# Designing a minibinder for Cas2

The target is the CRISPR-associated endoribonuclease Cas2 from Gammaproteobacteria.

Target sequence: MSQYIICYDISCAKRLRKAAKILQGVAIRVQKSVYLLVASERELKKCWQQLVSIVSDSEDLLTCYCVPAHSPLQMFGANVLQEGLFWSGLVEPIKANNMA

Starting binder: SLSSASVEISAIVIPLSPSKLLVILPVRASGKRLKKVYVIDLDDPDGFDRMREAFLEAFRERFGDSPDSEEEYRRFKESLDEIIEEIREYVRSR

In silico complex, binder last:
Amino acid sequence: MSQYIICYDISCAKRLRKAAKILQGVAIRVQKSVYLLVASERELKKCWQQLVSIVSDSEDLLTCYCVPAHSPLQMFGANVLQEGLFWSGLVEPIKANNMA
Amino acid sequence: SLSSASVEISAIVIPLSPSKLLVILPVRASGKRLKKVYVIDLDDPDGFDRMREAFLEAFRERFGDSPDSEEEYRRFKESLDEIIEEIREYVRSR
């Protein structure tokens, strides 16, 4: 089991709702368009394939970062307390979308 | 803070490794939203400055030339610099 932060920037409301629906079933929302996924690599790949199938390669951004075990999550600025609680995870960053 | 109804920012900061820091910056201004993500290389002495410039550029691109865009940009820059200083202090305490 590993921990991943999945971020997206989706310009279309229809695609945005689809991405949120996929992630809210398997992950904890850290804030709008940012999710913490605690999963095996196999489960991540399945979730990732679903997300890739709905995003636009020219209009949207989709990234995934591996989070080390026990890594703290800190928040600063306005609305410091956001939706959801946060976990620390281990591991290397994974970028499937090449944030071009 | 409560008086900044036109520009609100926060930062979510997550260490990815001893040298890499994930920063997620949600922004609200003019009824619009922007979320920018940046990974700072803490071994780069210019890492925070590069992040700052990336966030400033992203804000300007998303919020364009509106009647209040100059004032919003100035307020964004001030709030961003305060948050960056908090992040620098957090990094120093590690």
């Amino acid at each position: 089991m590993s921990q991943y932060i999945i971020c997206y920037d989706i310009s279309c409301a229809k695609r945005l709702r689809k991405a949120a629906k996929i992630l809210q079933g398997v992950a904890i929302r850290v804030q709008k368009s940012v999710y913490l996924l605690v999963a095996s690599e196999r489960e991540l790949k399945k979730c990732w394939q679903q997300l890739v199938s709905i995003v636009s390669d020219s209009e949207d951004l989709l990234t995934c970062y591996c989070v080390p075990a026990h890594s703290p999550l800190q928040m600063f600025g306005a609305n410091v307390l956001q939706e959801g609680l946060f976990w620390s995870g281990l591991v290397e960053p994974i970028k499937a979308n090449n944030m071009a | 803070s409560l008086s900044s109804a036109s520009v609100e920012i926060s930062a979510i900061v997550i260490p990815l490794s001893p040298s890499k820091l994930l920063v997620i910056l949600p922004v609200r201004a003019s009824g619009k939203r922007l979320k920018k993500v940046y990974v700072i290389d803490l071994d780069d002495p210019d890492g925070f400055d590069r992040m700052r410039e990336a966030f400033l550029e992203a804000f300007r691109e998303r919020f364009g030339d509106s009647p209040d865009s100059e004032e919003e940009y100035r307020r964004f820059k001030e709030s961003l610099d305060e948050i960056i200083e908090e992040i620098r202090e957090y990094v120093r305490s590690r």

All structures and outcomes here are computed predictions, not experimental measurements.

## Valine 13 to serine

Problem: What happens on changing valine 13 to serine in the binder's first strand?

Solution: The variant scores below the starting design, which remains the reference. Val13 forms a backbone hydrogen bond with target Gln74 and rests against target Phe76. With serine, no reliable complex is predicted, so this design may depend on that nonpolar contact.

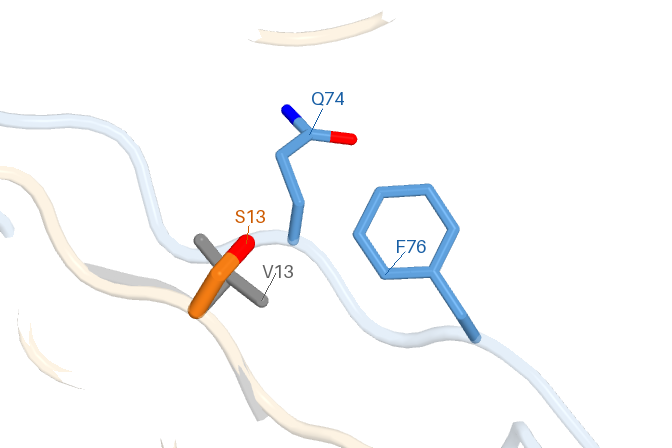
Valine 13 to serine, overlaid on the reference pose near target Gln74 and Phe76, with the old side chain gray, the new orange and target residues blue. The close-ups each come from a single predicted structure, whose polar contacts are dashed; only those that persist from model to model count as bonds in the text.

## Valine 39 to alanine, arginine 62 to glutamate

Problem: How does the binder fare with valine 39 to alanine in strand three and arginine 62 to glutamate in helix one?

Solution: The pair is expected to hurt, and is dropped. Val39 leans on target Tyr65, while Arg62 has no consistent partner. The variant's placement is uncertain, and either the smaller side chain or the reversed charge could be responsible.

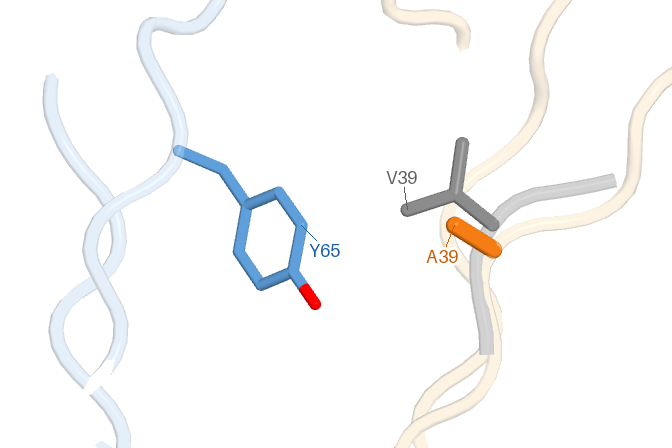
Valine 39 to alanine, beside target Tyr65.

## Valine 39 to threonine

Problem: What about valine 39 to threonine alone?

Solution: It scores below the reference and finds no dependable pose. Threonine keeps valine's shape but trades a methyl for a hydroxyl, which suggests that target Tyr65 prefers a nonpolar neighbor.

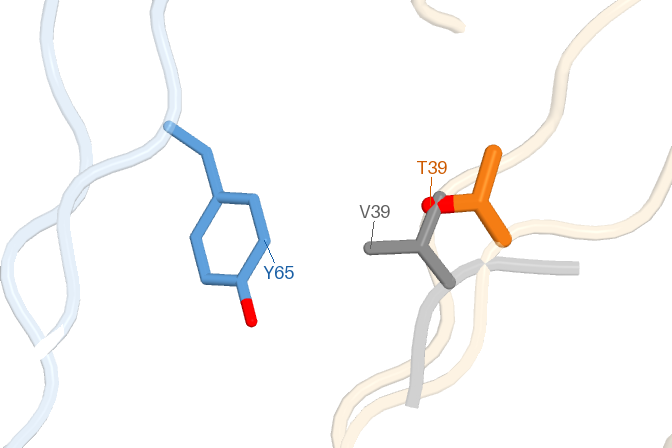
Valine 39 to threonine, beside target Tyr65.

## Glutamate 86 to histidine

Problem: What does glutamate 86 to histidine do in the binder's second helix?

Solution: It is expected to hurt, so the reference stands. Glu86 lies against target Phe76. Histidine's rigid ring might fit poorly there, but the modelled complex is too uncertain to tell.

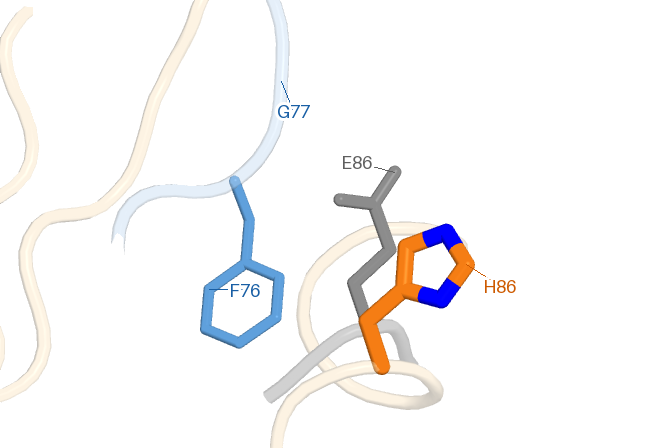
Glutamate 86 to histidine, near target Phe76 and Gly77.

## Proline 15 to phenylalanine, arginine 33 to phenylalanine

Problem: What follows from proline 15 to phenylalanine in strand one, with arginine 33 to phenylalanine in strand three?

Solution: This variant scores above the reference and replaces it. Binder Phe15 keeps the backbone hydrogen bond to target Ser71 but loses proline's contact with target Pro72. Binder Phe33 touches target Lys32 as arginine did, without bringing like charges together. Relieved repulsion is a plausible cause, though neither substitution is tested alone.

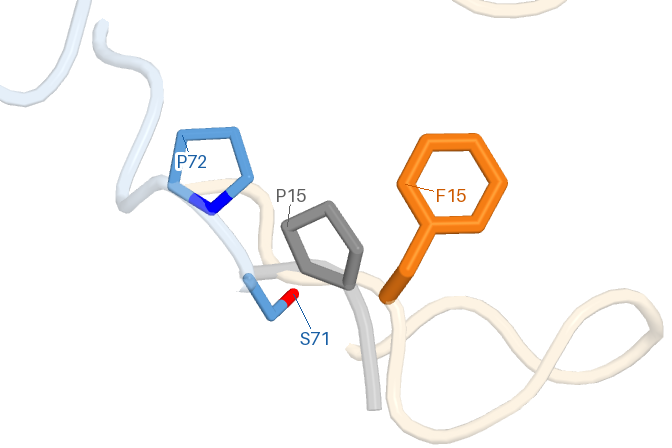
Proline 15 to phenylalanine, near target Ser71 and Pro72.

## Isoleucine 14 to tyrosine, proline 26 to tyrosine

Problem: How do isoleucine 14 to tyrosine and proline 26 to tyrosine, in strands one and two, affect the binder?

Solution: Together they score below the reference and are discarded. Ile14 nestles among target Ile5, Val67 and Leu73; tyrosine keeps only Leu73 and adds Pro68. Binder position 26 trades target Gln31 for Leu81. The binder shifts and loses its hydrogen bond to target Ser71, perhaps because one or both rings are too bulky.

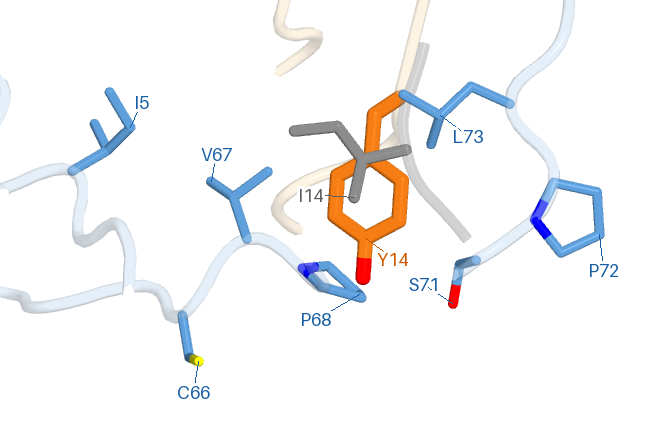
Isoleucine 14 to tyrosine, among target Ile5, Val67, Pro68 and Leu73.

## Isoleucine 9 to valine, alanine 11 to histidine

Problem: What comes of isoleucine 9 to valine and alanine 11 to histidine, both in strand one?

Solution: The variant scores far below the reference and is dropped. Binder Ile9 and Ala11 pair with the backbone of target Ala78 and Phe76, respectively, but the variant has no trustworthy pose. Histidine may crowd this pairing, although valine could share the blame.

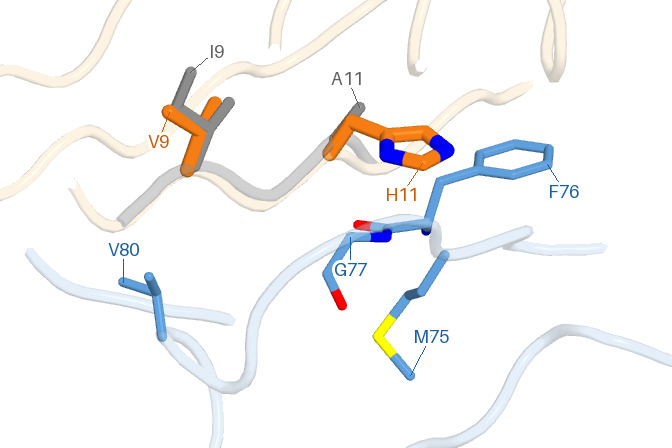
Alanine 11 to histidine and isoleucine 9 to valine, overlaid on the reference pose near target Met75, Phe76, Gly77 and Val80.

## Isoleucine 14 to glutamine

Problem: How does the binder respond to isoleucine 14 to glutamine?

Solution: This is expected to hurt greatly, and is not kept. No convincing complex emerges. Target Ile5, Val67 and Leu73 offer an amide no side-chain hydrogen bonds, so the patch probably needs a hydrocarbon partner.

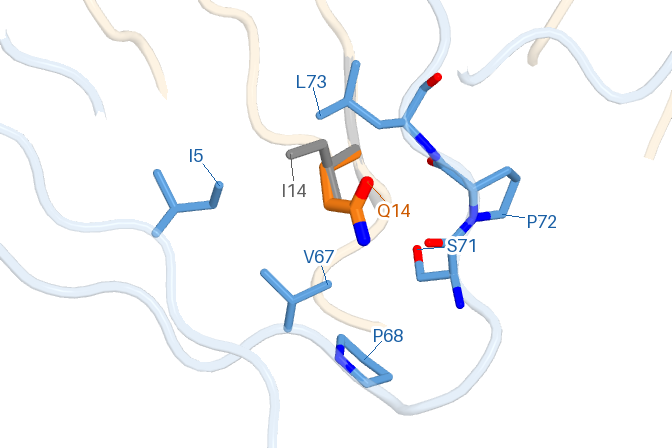
Isoleucine 14 to glutamine, overlaid on the reference pose near target Ile5, Val67 and Leu73.

## Proline 26 to serine, serine 66 to leucine

Problem: What is the effect of proline 26 to serine, with serine 66 to leucine in a binder loop?

Solution: The pair is expected to help and becomes the reference. Pro26 touches target Gln31 and Val80, whereas serine hydrogen-bonds to Gln31, which also meets binder Ile12. Position 66 stays free of lasting target contacts. The new bond is the likelier explanation, but its contribution is not isolated.

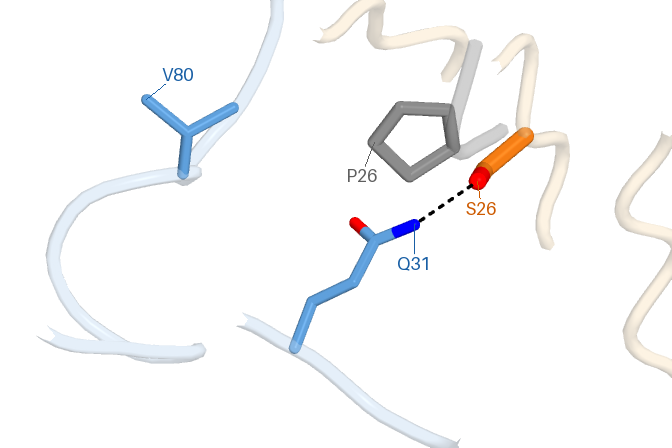
Proline 26 to serine, near target Gln31 and Val80.

## Leucine 16 to glycine

Problem: What does leucine 16 to glycine do in strand one?

Solution: It scores far below the reference, which stays. Leu16 sits against target Tyr65, while glycine only grazes target Val67 and Pro68. Removing the side chain likely costs nonpolar packing and loosens the strand.

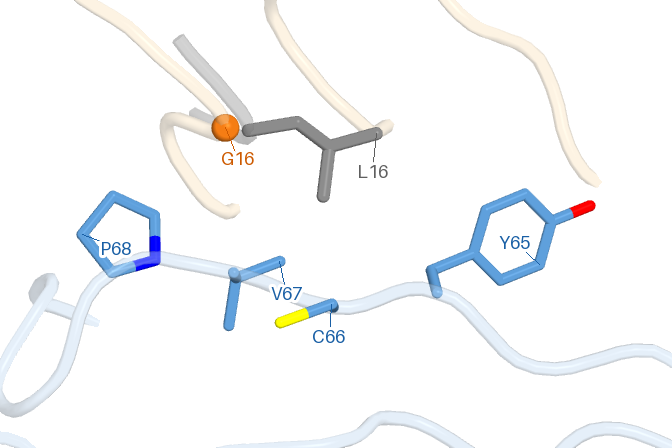
Leucine 16 to glycine, near target Tyr65, Val67 and Pro68.

## Arginine 28 to leucine

Problem: How does arginine 28 to leucine in strand two compare?

Solution: It scores level with the reference and is not adopted. Neither side chain consistently reaches the target, which probably explains the indifference.

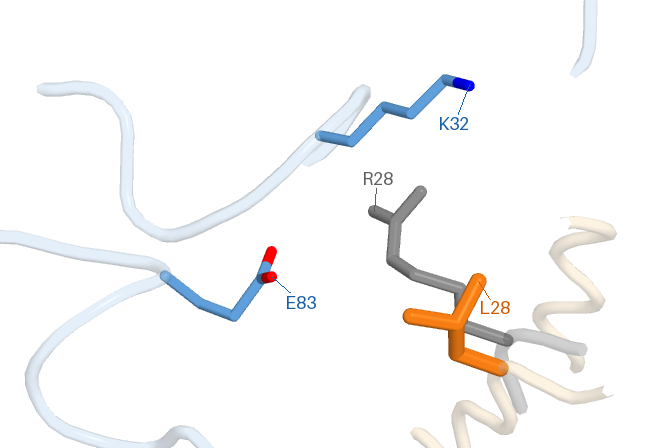
Arginine 28 to leucine, with target Lys32 and Glu83.

## Glutamate 86 to isoleucine

Problem: What happens with glutamate 86 to isoleucine?

Solution: Little change is expected, and glutamate stays. Both side chains touch target Phe76, which gains contact with binder Ile83 and loses it with binder Ala11. The negative charge appears dispensable here.

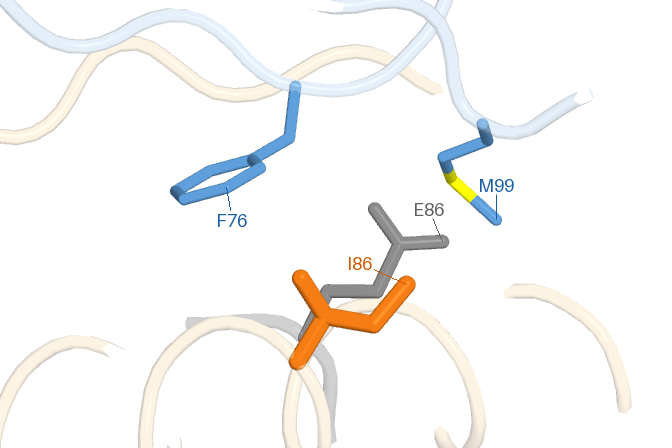
Glutamate 86 to isoleucine, near target Phe76 and Met99.

## Lysine 35 to leucine

Problem: What results from lysine 35 to leucine in strand three?

Solution: The variant scores above the reference and takes its place. Lys35 hydrogen-bonds to the backbone of target Tyr8 and touches target Val34. Leu35 instead bonds through its own backbone to target Asp9, while binder Ile12 picks up Val34. Binder Leu16 also moves from target Tyr65 to Val67, so the gain may reflect a broader resettling.

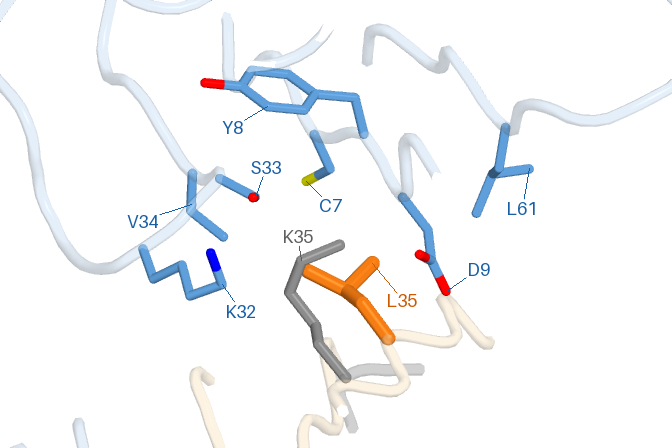
Lysine 35 to leucine, near target Tyr8, Asp9 and Val34.

## Valine 13 to serine

Problem: What does valine 13 to serine do in the current reference?

Solution: It scores about the same, and valine is retained. Ser13 loses contact with target Phe76 but keeps the backbone bond to target Gln74. The substitutions adopted since the start may have made that packing less necessary.

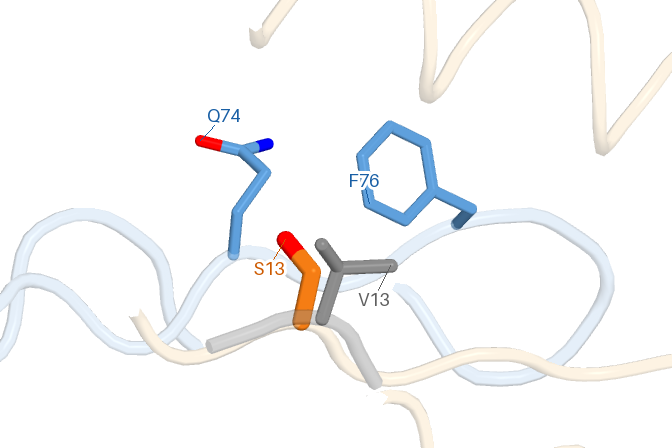
Valine 13 to serine, near target Gln74 and Phe76.

## Glutamate 8 to leucine, isoleucine 12 to glutamine

Problem: How do glutamate 8 to leucine and isoleucine 12 to glutamine fare in strand one?

Solution: They are expected to hurt, and neither is kept. Leu8 settles on target Ala78, which glutamate only brushes. Gln12 adds target Val30 and a hydrogen bond to target Gln31, but loses target Val34. Burying a polar group may outweigh these gains, though the two effects cannot be separated.

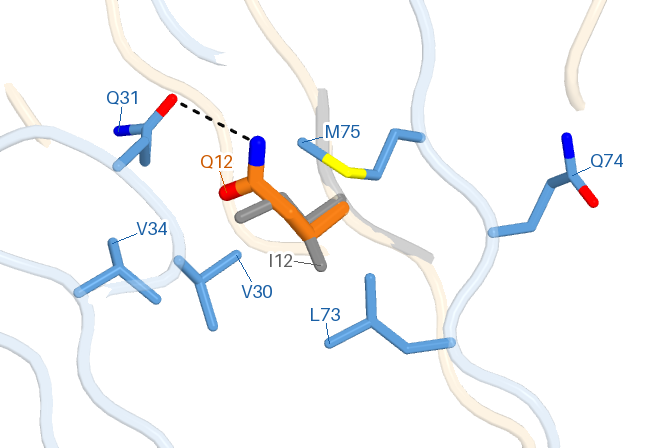
Isoleucine 12 to glutamine, among target Val30, Gln31, Val34 and Leu73.

## Valine 37 to proline

Problem: What does valine 37 to proline do in strand three?

Solution: It is expected to help, and becomes the reference. Proline keeps valine's contacts with target Cys7 and Tyr65 and adds target Leu61 and Thr63. Although proline often disrupts strands, its compact ring seems to suit this surface.

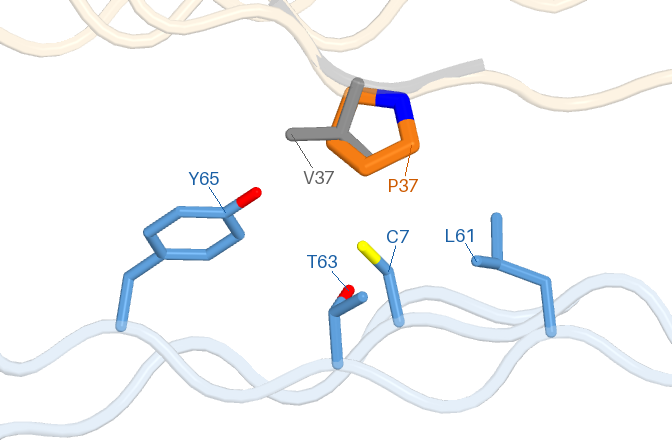
Valine 37 to proline, against target Cys7, Leu61, Thr63 and Tyr65.

## Alanine 11 to tyrosine

Problem: What is the result of alanine 11 to tyrosine?

Solution: It scores below the reference, so alanine stays. Tyr11 preserves the backbone bond and packing with target Phe76. However, binder Ile9 loses its backbone bond to target Ala78, and binder Glu86 loses Phe76. The large ring probably pushes neighboring contacts apart.

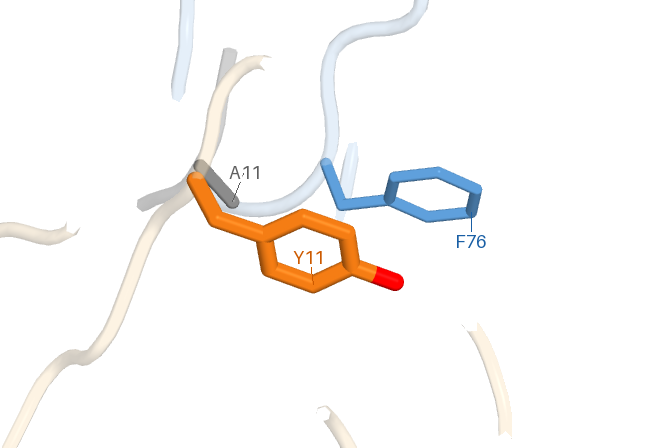
Alanine 11 to tyrosine, beside target Phe76.

## Lysine 36 to arginine

Problem: How does lysine 36 to arginine in strand three perform?

Solution: It scores on a par with the reference and is not carried forward. Lys36 skims target Leu61, whereas arginine forms a salt bridge with target Asp9. The contacts do not explain why this brings no gain.

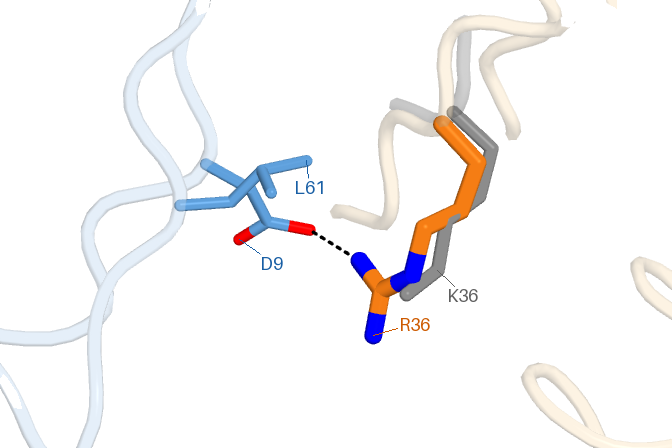
Lysine 36 to arginine, near target Asp9 and Leu61.

## What the target asks of a binder

The best design scores far above the start and has a confidently predicted interface. It carries Phe15, Ser26, Phe33, Leu35, Pro37 and Leu66.

Final binder: SLSSASVEISAIVIFLSPSKLLVILSVRASGKFLLKPYVIDLDDPDGFDRMREAFLEAFRERFGDLPDSEEEYRRFKESLDEIIEEIREYVRSR

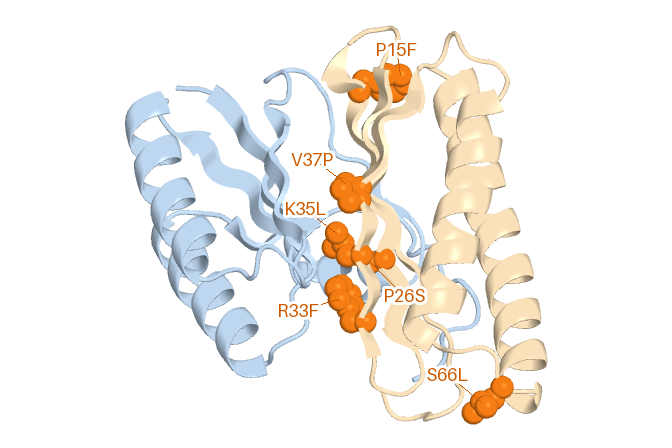
The final complex, with the target pale blue, the binder pale orange and the substituted side chains as orange spheres.

The predictions favor a binder strand whose positions 9, 11 and 13 pair with the backbone of target Ala78, Phe76 and Gln74, with a small residue at 11. They favor aliphatic side chains at binder positions 12, 14 and 16, facing target Val34, Leu73, Ile5 and Val67. Around target Tyr65, they prefer binder Pro37 and Val39.

Leucine is preferred to lysine at binder position 35. Binder Ser26 beside target Gln31 and an uncharged binder residue 33 beside target Lys32 also look favorable, though each arrives with another substitution.

The predictions argue against rings at binder position 11, glutamine or tyrosine at 14, glycine at 16, threonine at 39 and histidine at 86. An added hydrogen bond or salt bridge does not by itself ensure better predicted binding.